# Antibody substitutions at the surface of a DUF4440 protein

The target is a DUF4440 domain-containing protein from Xanthomonadales. Its site spans a helix, neighbouring strands and loops, and the C-terminal tail of the sequence shown.

Target sequence: MTTRAEILELERAFWQAMVDQQPTKAAALLPEKASMVSMYGVHHFSPAEYVAMAEQGTARVTGFSFSDEEVFFPIDDVAILTYKVRQNFEVDGKPQEMICFDSTTWAKRDGKWLAAAHTETPAQQGKPA

Starting antibody Fv: VH: QVQLQQSGPELVRPGASVKMSCKASGYNLAGIYIHWVKQRPGQALEWIGMIFPFFEEATLNQKFRGKATLNVDKSSNTAYMQLSSLTSEDSAVYYCARWVLALDYWGQGTTLTVSS VL: DIQMTQSPASLSASVGETVTITCRASENIGNFLTWYQQKQGKSPQLLVYNANNLAEGVPSRFSGSGSGTQFSLKINSLQPEDFGGYFCQHFENASSTFGGGTKLEVK

Modelled complex:
């Protein structure tokens, strides 16, 4: 039986792989078709496309902190995680910070949990953290 | 140093099409959105749309759907915009700019004059 | 569609004065408001992003403030190079809107 804590560890493993600049490790948690929905729109990609994009980008995640985490299992093999994230990242060597509301749909296939869909919405607040 | 170099001025007749370029240097275009902006003389900036170069996925302001087409050539690190069915209302300066939390680097602009 | 109303449209001031330009959003946009400077005949340049973060290389006499629907750009002790155009911008949900602009002219 998969628990809330196990889903949270998988999410943290993905974010930690981004911080560690190990995109292949993050991509190992993706199905052949994954999606990202954000203020920039909708993107679909494979693990290989994720790695190529991560290796070509000038932005990288340098830290993260979750809060308000909730996990729901609408069926045994599907977990929906929602949370608030304070993310730190770097563009052109310059540190930036953003607070977002995120969700990830984790789906189990052949005994393995995969991050099928991710949404990220910037938090609307009076000043950035 | 990051730079966006745009193609030179265009003088065209109504009904024609034009394609203008925006060449990036000092960074890899593929991972950062390019936005396109219109400015008629003495007027405010008007957002045309954006493209994510890696996936070549464009999002347009509804006003410019059917008017503007956004493309990239990743091998030459260059973004393109084509404007079709030109009228005098399309006479403007057109900017490209990259988006990192804001439009932090802008091209110098391409002046389009549509004249009969 | 979110409307960005910028005021004043035109402002005359002298070197050394302090001025404030405002931008109003038709609905709550949090802190997703950006300020640009555009000198005559030139492309825009980033001044402030996310309402109150100064871009690299921007003099400290510039400051941004506000959240929700009301935003301000303040310029302390105007310098000759500060005269020109100023625009606000909102970007959210794969869409962008610019304010109508403010022309800052020497008195």
């Amino acid at each position: 039986m998969t628990t809330r804590a196990e889903i949270l560890e998988l999410e943290r493993a993905f974010w930690q792989a981004m911080v560690d600049q190990q995109p292949t490790k993050a991509a190992a948690l993706l199905p052949e078709k994954a999606s990202m929905v954000s203020m920039y729109g909708v993107h679909h990609f494979s693990p290989a496309e994720y790695v190529a994009m991560a290796e070509q980008g000038t932005a990288r995640v340098t830290g993260f902190s979750f809060s308000d985490e909730e996990v729901f299992f609408p069926i045994d093999d599907v977990a929906i995680l929602t949370y608030k994230v304070r993310q730190n990242f770097e563009v052109d060597g310059k540190p930036q910070e953003m607070i977002c509301f995120d969700s990830t749909t984790w789906a189990k296939r052949d005994g393995k949990w995969l991050a099928a869909a991710h949404t990220e919405t910037p938090a609307q607040q009076g000043k950035p953290a | 140093q990051v730079q966006l170099q745009q193609s030179g001025p265009e003088l065209v007749r109504p009904g024609a099409s034009v394609k203008m370029s925006c060449k990036a240097s000092g960074y890899n275009l593929a991972g950062i959105y390019i936005h396109w902006v219109k400015q008629r003389p003495g007027q405010a900036l008007e957002w045309i749309g954006m493209i994510f170069p890696f996936f070549e996925e464009a999002t347009l302001n509804q006003k410019f759907r059917g008017k503007a087409t956004l493309n990239v050539d990743k091998s030459s690190n260059t973004a393109y915009m084509q404007l079709s069915s030109l009228t005098s209302e399309d006479s403007a300066v057109y900017y490209c700019a990259r988006w990192v939390l804001a439009l932090d680097y802008w091209g110098q602009g391409t002046t389009l004059t549509v004249s009969s | 569609d979110i409307q960005m109303t910028q005021s004043p449209a035109s402002l005359s001031a002298s070197v050394g004065e302090t001025v404030t330009i405002t931008c109003r959003a038709s609905e709550n946009i949090g802190n997703f408001l950006t300020w640009y400077q555009q000198k005559q005949g030139k492309s825009p340049q980033l001044l402030v992003y996310n309402a109150n973060n100064l871009a690299e290389g921007v003099p400290s006499r510039f400051s941004g403030s506000g959240s929700g629907t009301q935003f301000s750009l303040k310029i302390n002790s105007l310098q000759p190079e500060d005269f020109g155009g100023y625009f606000c911008q909102h970007f959210e949900n794969a869409s962008s809107t610019f304010g109508g602009g403010t022309k800052l002219e020497v008195k």

HC and LC mark the antibody's heavy and light chains, each numbered sequentially; residues without a prefix belong to the target. Initially, HC covers H43, the helix around M53 and the stretch around V91, LC meets M39 and the tail, and both touch Y40.

All structures and binding changes here are computed predictions, not measurements. Each design is made from and compared with the best so far, the parent.

## LC N52→W

With LC N52→W, predicted affinity is higher. The asparagine in CDR-L2 has no steady partner, whereas tryptophan lies against Q125, G126 and K127. Its broad ring probably suits the backbone exposed around a glycine. This design becomes the parent.

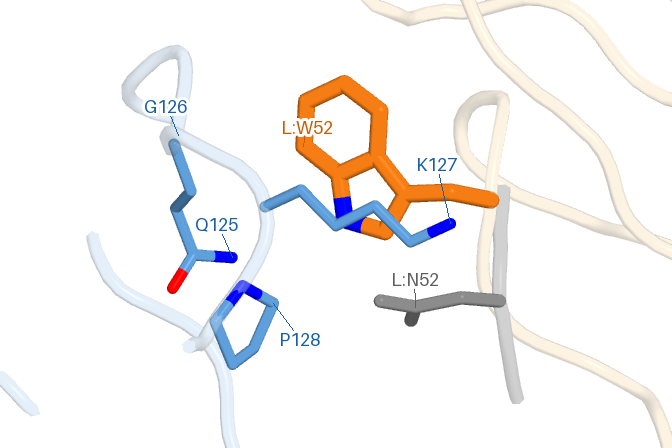
LC N52→W is shown with the old side chain gray, the new one orange and target Q125 through P128 blue. The close-ups each come from a single predicted structure, whose polar contacts are dashed; the text goes by what most predictions agree on, which may be fewer bonds.

## HC F52→M + LC E92→D

HC F52→M + LC E92→D ranks about the same, so the parent stays. Methionine in CDR-H2 rests on M53 as phenylalanine does, and either acid in CDR-L3 only grazes M39.

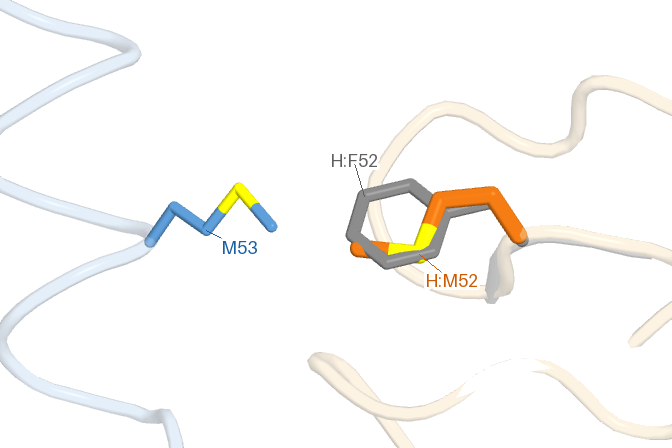
HC F52→M appears beside target M53.

## HC Y33→F

HC Y33→F leaves predicted affinity essentially unchanged and is not kept. This CDR-H1 ring still meets Y40 but, lacking its hydroxyl, no longer hydrogen-bonds to H43. LC W52 also loses K127. Neither contact seems essential.

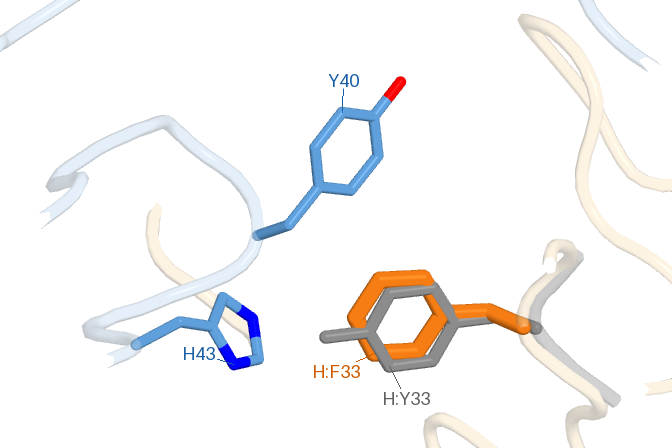
HC Y33→F is drawn with target Y40 and H43.

## HC F55→R

HC F55→R ranks worse and is dropped. In CDR-H2, aromatic packing against E49 gives way to a salt bridge with it. On a helix surface, where water competes for charges, that pairing may not repay the lost ring.

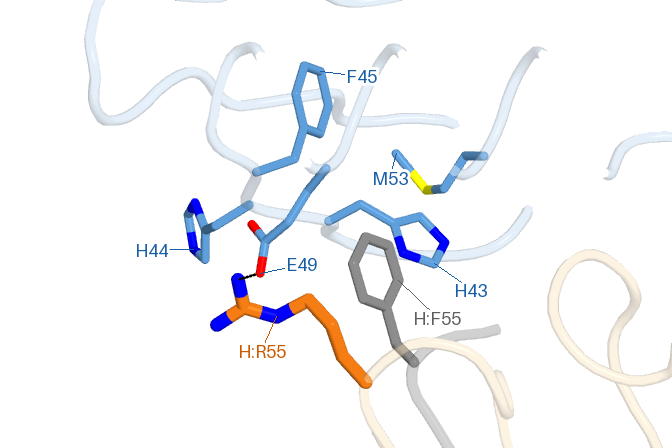
HC F55→R appears with target H43, F45, E49 and M53.

## LC W52→N + LC A94→G

Predicted affinity is far lower for LC W52→N + LC A94→G. In the parent, the tryptophan covers Q125 through K127, and the CDR-L3 alanine shares a backbone hydrogen bond with M39. The variant cannot be placed reliably on the target, so its contacts are unknown and neither substitution can be singled out.

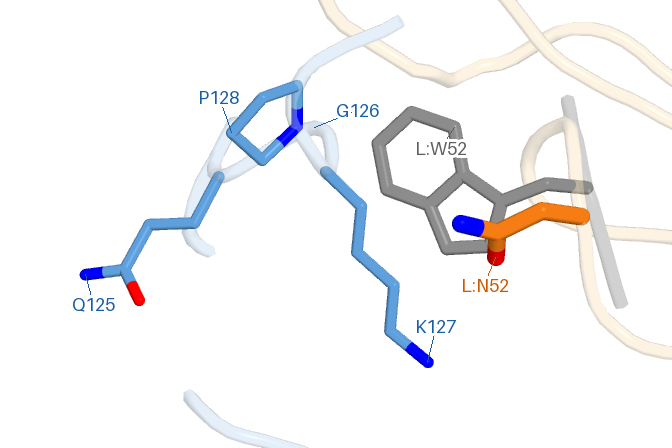
LC W52→N is shown beside target Q125 through P128.

## HC F54→W

HC F54→W lowers predicted affinity. Both CDR-H2 rings contact A52, M53 and Q56, so the local contacts do not explain it. Elsewhere, LC N93 loses its backbone hydrogen bond to M39, perhaps because the larger ring shifts the antibody.

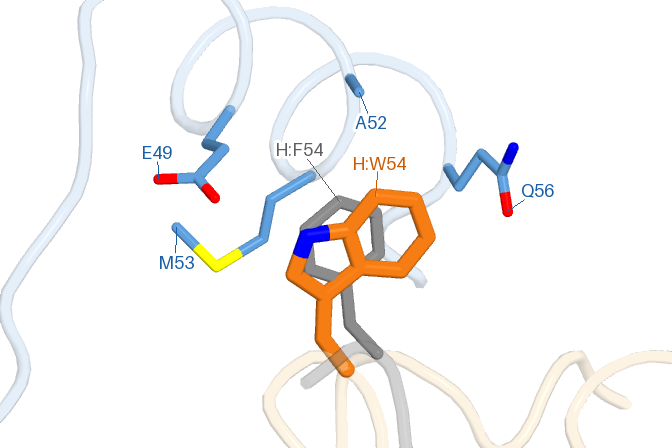
HC F54→W is drawn with target E49, A52, M53 and Q56.

## HC I32→L

HC I32→L ranks better and is carried forward. Either CDR-H1 side chain sits against T58, but with leucine, HC N28 gains a hydrogen bond to Q56 while LC N93 loses its bond to M39. Moving the branch away from the backbone may let the loop settle more comfortably.

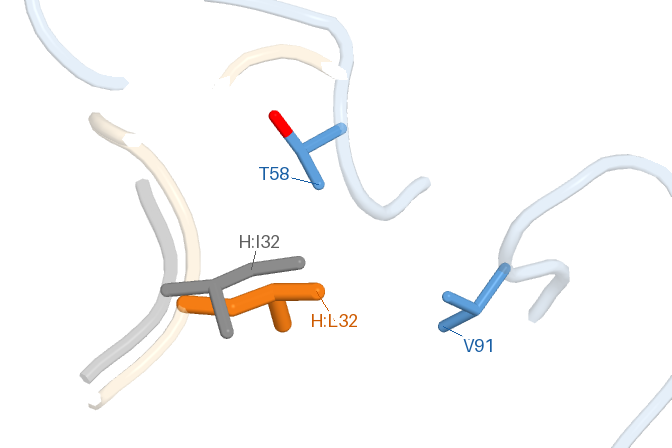
HC I32→L appears with target T58 and V91.

## HC Y33→S

Predicted affinity falls with HC Y33→S. Serine keeps neither the packing against Y40 nor the hydrogen bond to H43, and HC F52 loses M53. Since phenylalanine is tolerated here, the ring seems to be what matters.

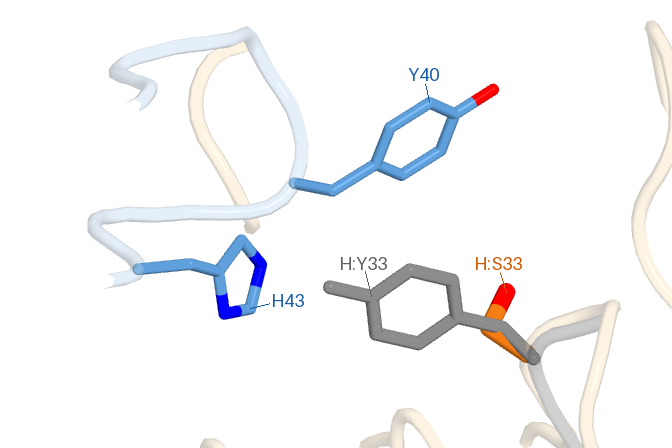
HC Y33→S is shown beside target Y40 and H43.

## HC R98→H

The design carrying HC R98→H ranks worse. Arginine in CDR-H3 forms a salt bridge with D92; histidine, shorter and mostly neutral, finds no stable partner. HC N28 and HC A30 lose Q56, and HC Y33 touches H43 without hydrogen-bonding. New contacts from HC L103 to V91 and HC Y105 to D92 apparently cannot compensate.

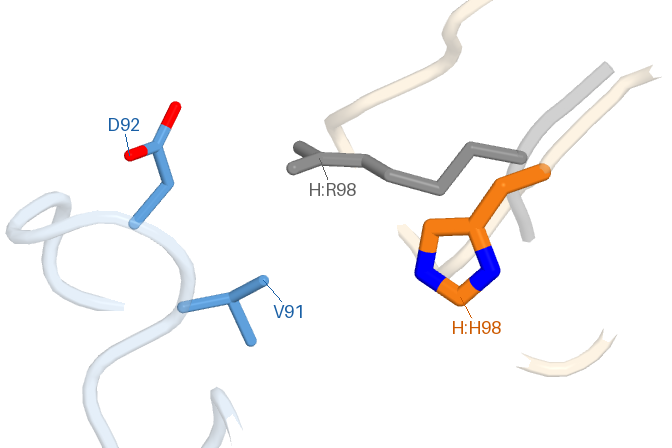
HC R98→H appears with target V91 and D92.

## HC Y33→F in the HC L32 parent

On this parent, HC Y33→F again ranks about level and is not adopted. Packing against Y40 survives while the H43 hydrogen bond goes, further suggesting that the hydroxyl is dispensable.

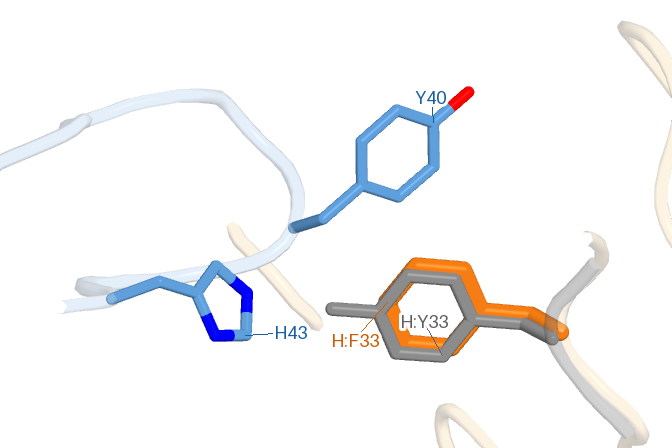
HC Y33→F is shown with target Y40 and H43.

## LC G30→L + LC F32→L

LC G30→L + LC F32→L raises predicted affinity, and both are kept. In CDR-L1, glycine only brushes Q124, whereas LC L30 lies against P122 and Q124. LC L32 retains phenylalanine's contact with P122 but gives up Q124. Hydrogen bonds return from LC Y49 to Q96 and from LC N93 to M39. The leucines may fit well around the nonpolar proline ring, though their contributions cannot be separated.

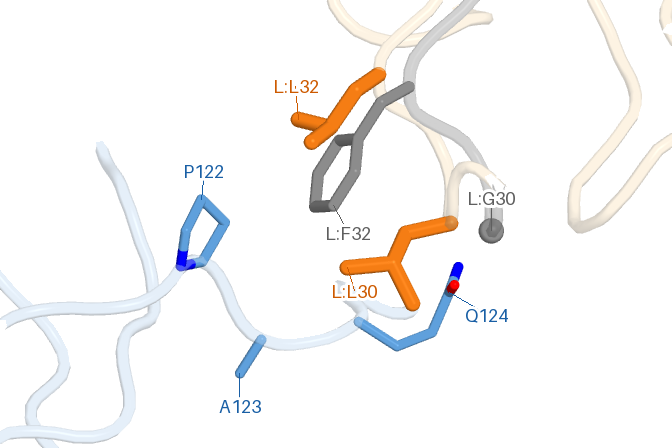
LC G30→L + LC F32→L is drawn with target P122, A123 and Q124.

## LC L30→S + LC A94→N

LC L30→S + LC A94→N ranks far worse. Serine reaches Q124 but loses P122. Asparagine preserves the backbone bond to M39 and adds a hydrogen bond to the G41 backbone, while neighbouring LC N93 loses its M39 bond. Reduced nonpolar packing, a crowded CDR-L3, or both could be responsible.

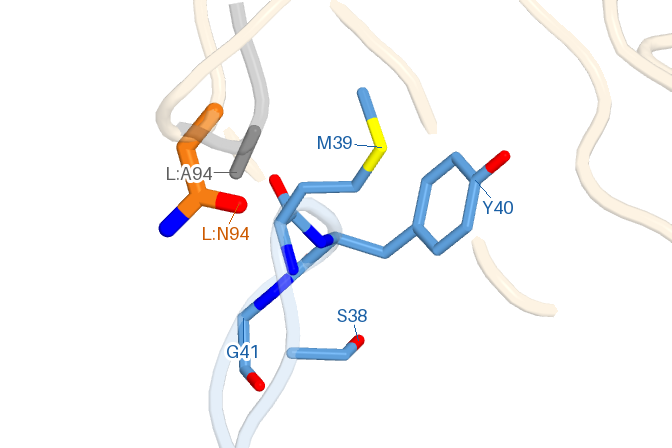
LC A94→N appears beside target S38 through G41.

## LC Y49→K

Predicted affinity is higher with the framework substitution LC Y49→K, which joins the parent. Lysine hydrogen-bonds to Q96 just as tyrosine does, so the benefit may come from rearrangement around a slimmer, flexible donor. HC V100 gains Q96, HC L101 moves from Q96 to M98, and LC N31 gains Q124, although LC L30 loses P122 and LC W52 loses Q125.

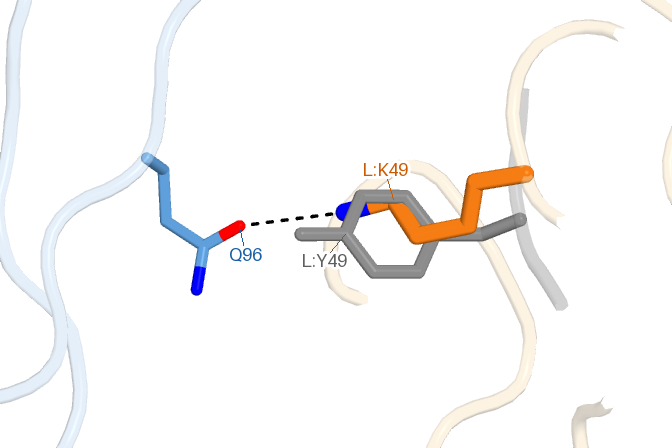
LC Y49→K is shown with target Q96.

## HC L32→T + HC V100→I

HC L32→T + HC V100→I sharply lowers predicted affinity. Threonine scarcely reaches leucine's partner T58, while isoleucine in CDR-H3 keeps V91 and trades Q96 for T58. HC F54 gains E49, but HC N28 and HC A30 lose Q56, and LC N31 loses its hydrogen bond to the Q125 backbone. Either substitution could be disturbing the fit.

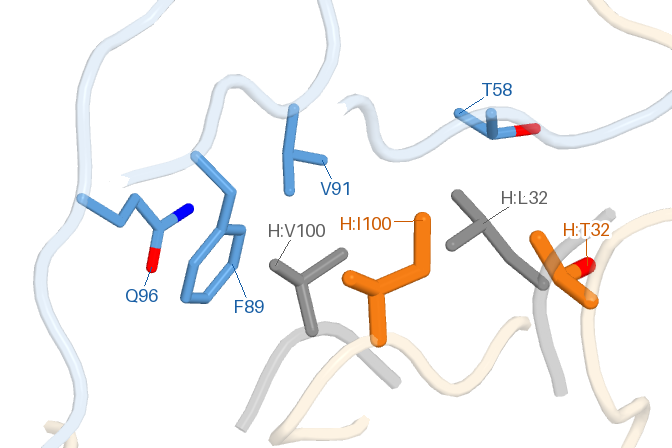
HC L32→T + HC V100→I appears with target T58, F89, V91 and Q96.

## LC L32→I + LC K49→Y

LC L32→I + LC K49→Y ranks worse, so the parent stands. Isoleucine holds P122 but loses Q125, and tyrosine only skims Q96, where lysine makes a hydrogen bond. Added packing of HC F55 against H43 and LC E56 against K94 seems insufficient. The result agrees with the earlier preference for lysine but does not isolate it.

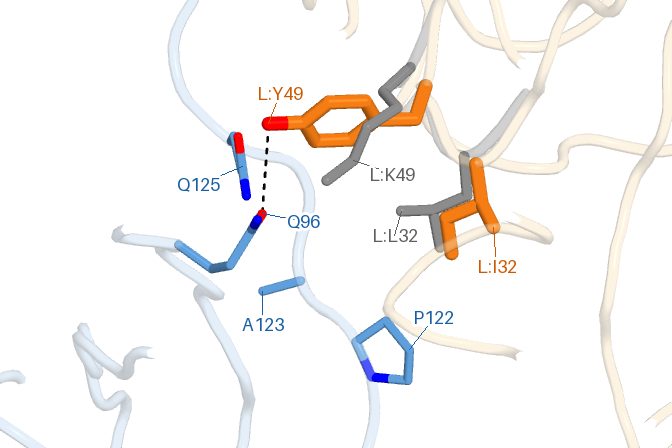
LC L32→I + LC K49→Y is drawn with target Q96, P122, A123 and Q125.

## The resulting design and the target's preferences

The best design carries HC I32→L + LC G30→L + LC F32→L + LC Y49→K + LC N52→W. Its predicted affinity is far higher than the starting antibody's, and its interface is modelled with confidence.

Final sequence: VH: QVQLQQSGPELVRPGASVKMSCKASGYNLAGLYIHWVKQRPGQALEWIGMIFPFFEEATLNQKFRGKATLNVDKSSNTAYMQLSSLTSEDSAVYYCARWVLALDYWGQGTTLTVSS VL: DIQMTQSPASLSASVGETVTITCRASENILNLLTWYQQKQGKSPQLLVKNAWNLAEGVPSRFSGSGSGTQFSLKINSLQPEDFGGYFCQHFENASSTFGGGTKLEVK

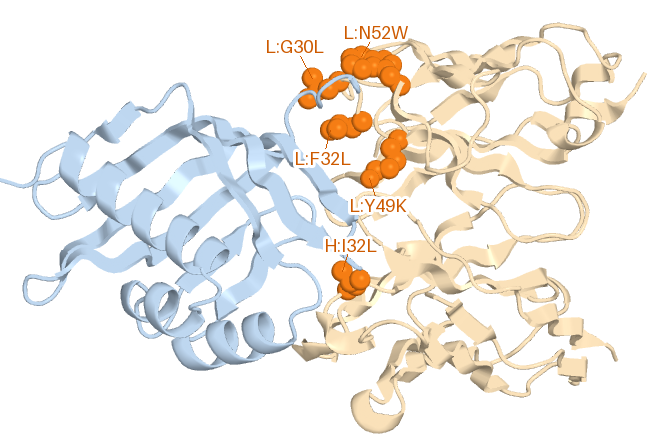
The whole final complex shows the target in pale blue, the antibody in pale orange and the substituted side chains as orange spheres.

Around Y40 and the helix, the predictions favor aromatic packing: tyrosine or phenylalanine at HC 33, and phenylalanine at HC 54 and HC 55. They also favor leucine at HC 32 against T58, arginine at HC 98 opposite D92, and lysine at LC 49 beside Q96. Along the tail, they prefer tryptophan at LC 52 and the leucine pair at LC 30 and LC 32. HC W99 and LC F91 also contact Y40, but remain untested.

The predictions argue against removing the rings at HC 33 or HC 55, enlarging HC 54, or giving up the long cation at HC 98. The largest predicted losses come from paired substitutions that each replace LC W52, LC L30 or HC L32 with a small polar residue while also altering LC A94 or HC V100, so all of these are best kept. A new salt bridge or hydrogen bond is not, by itself, a reason to sacrifice that packing.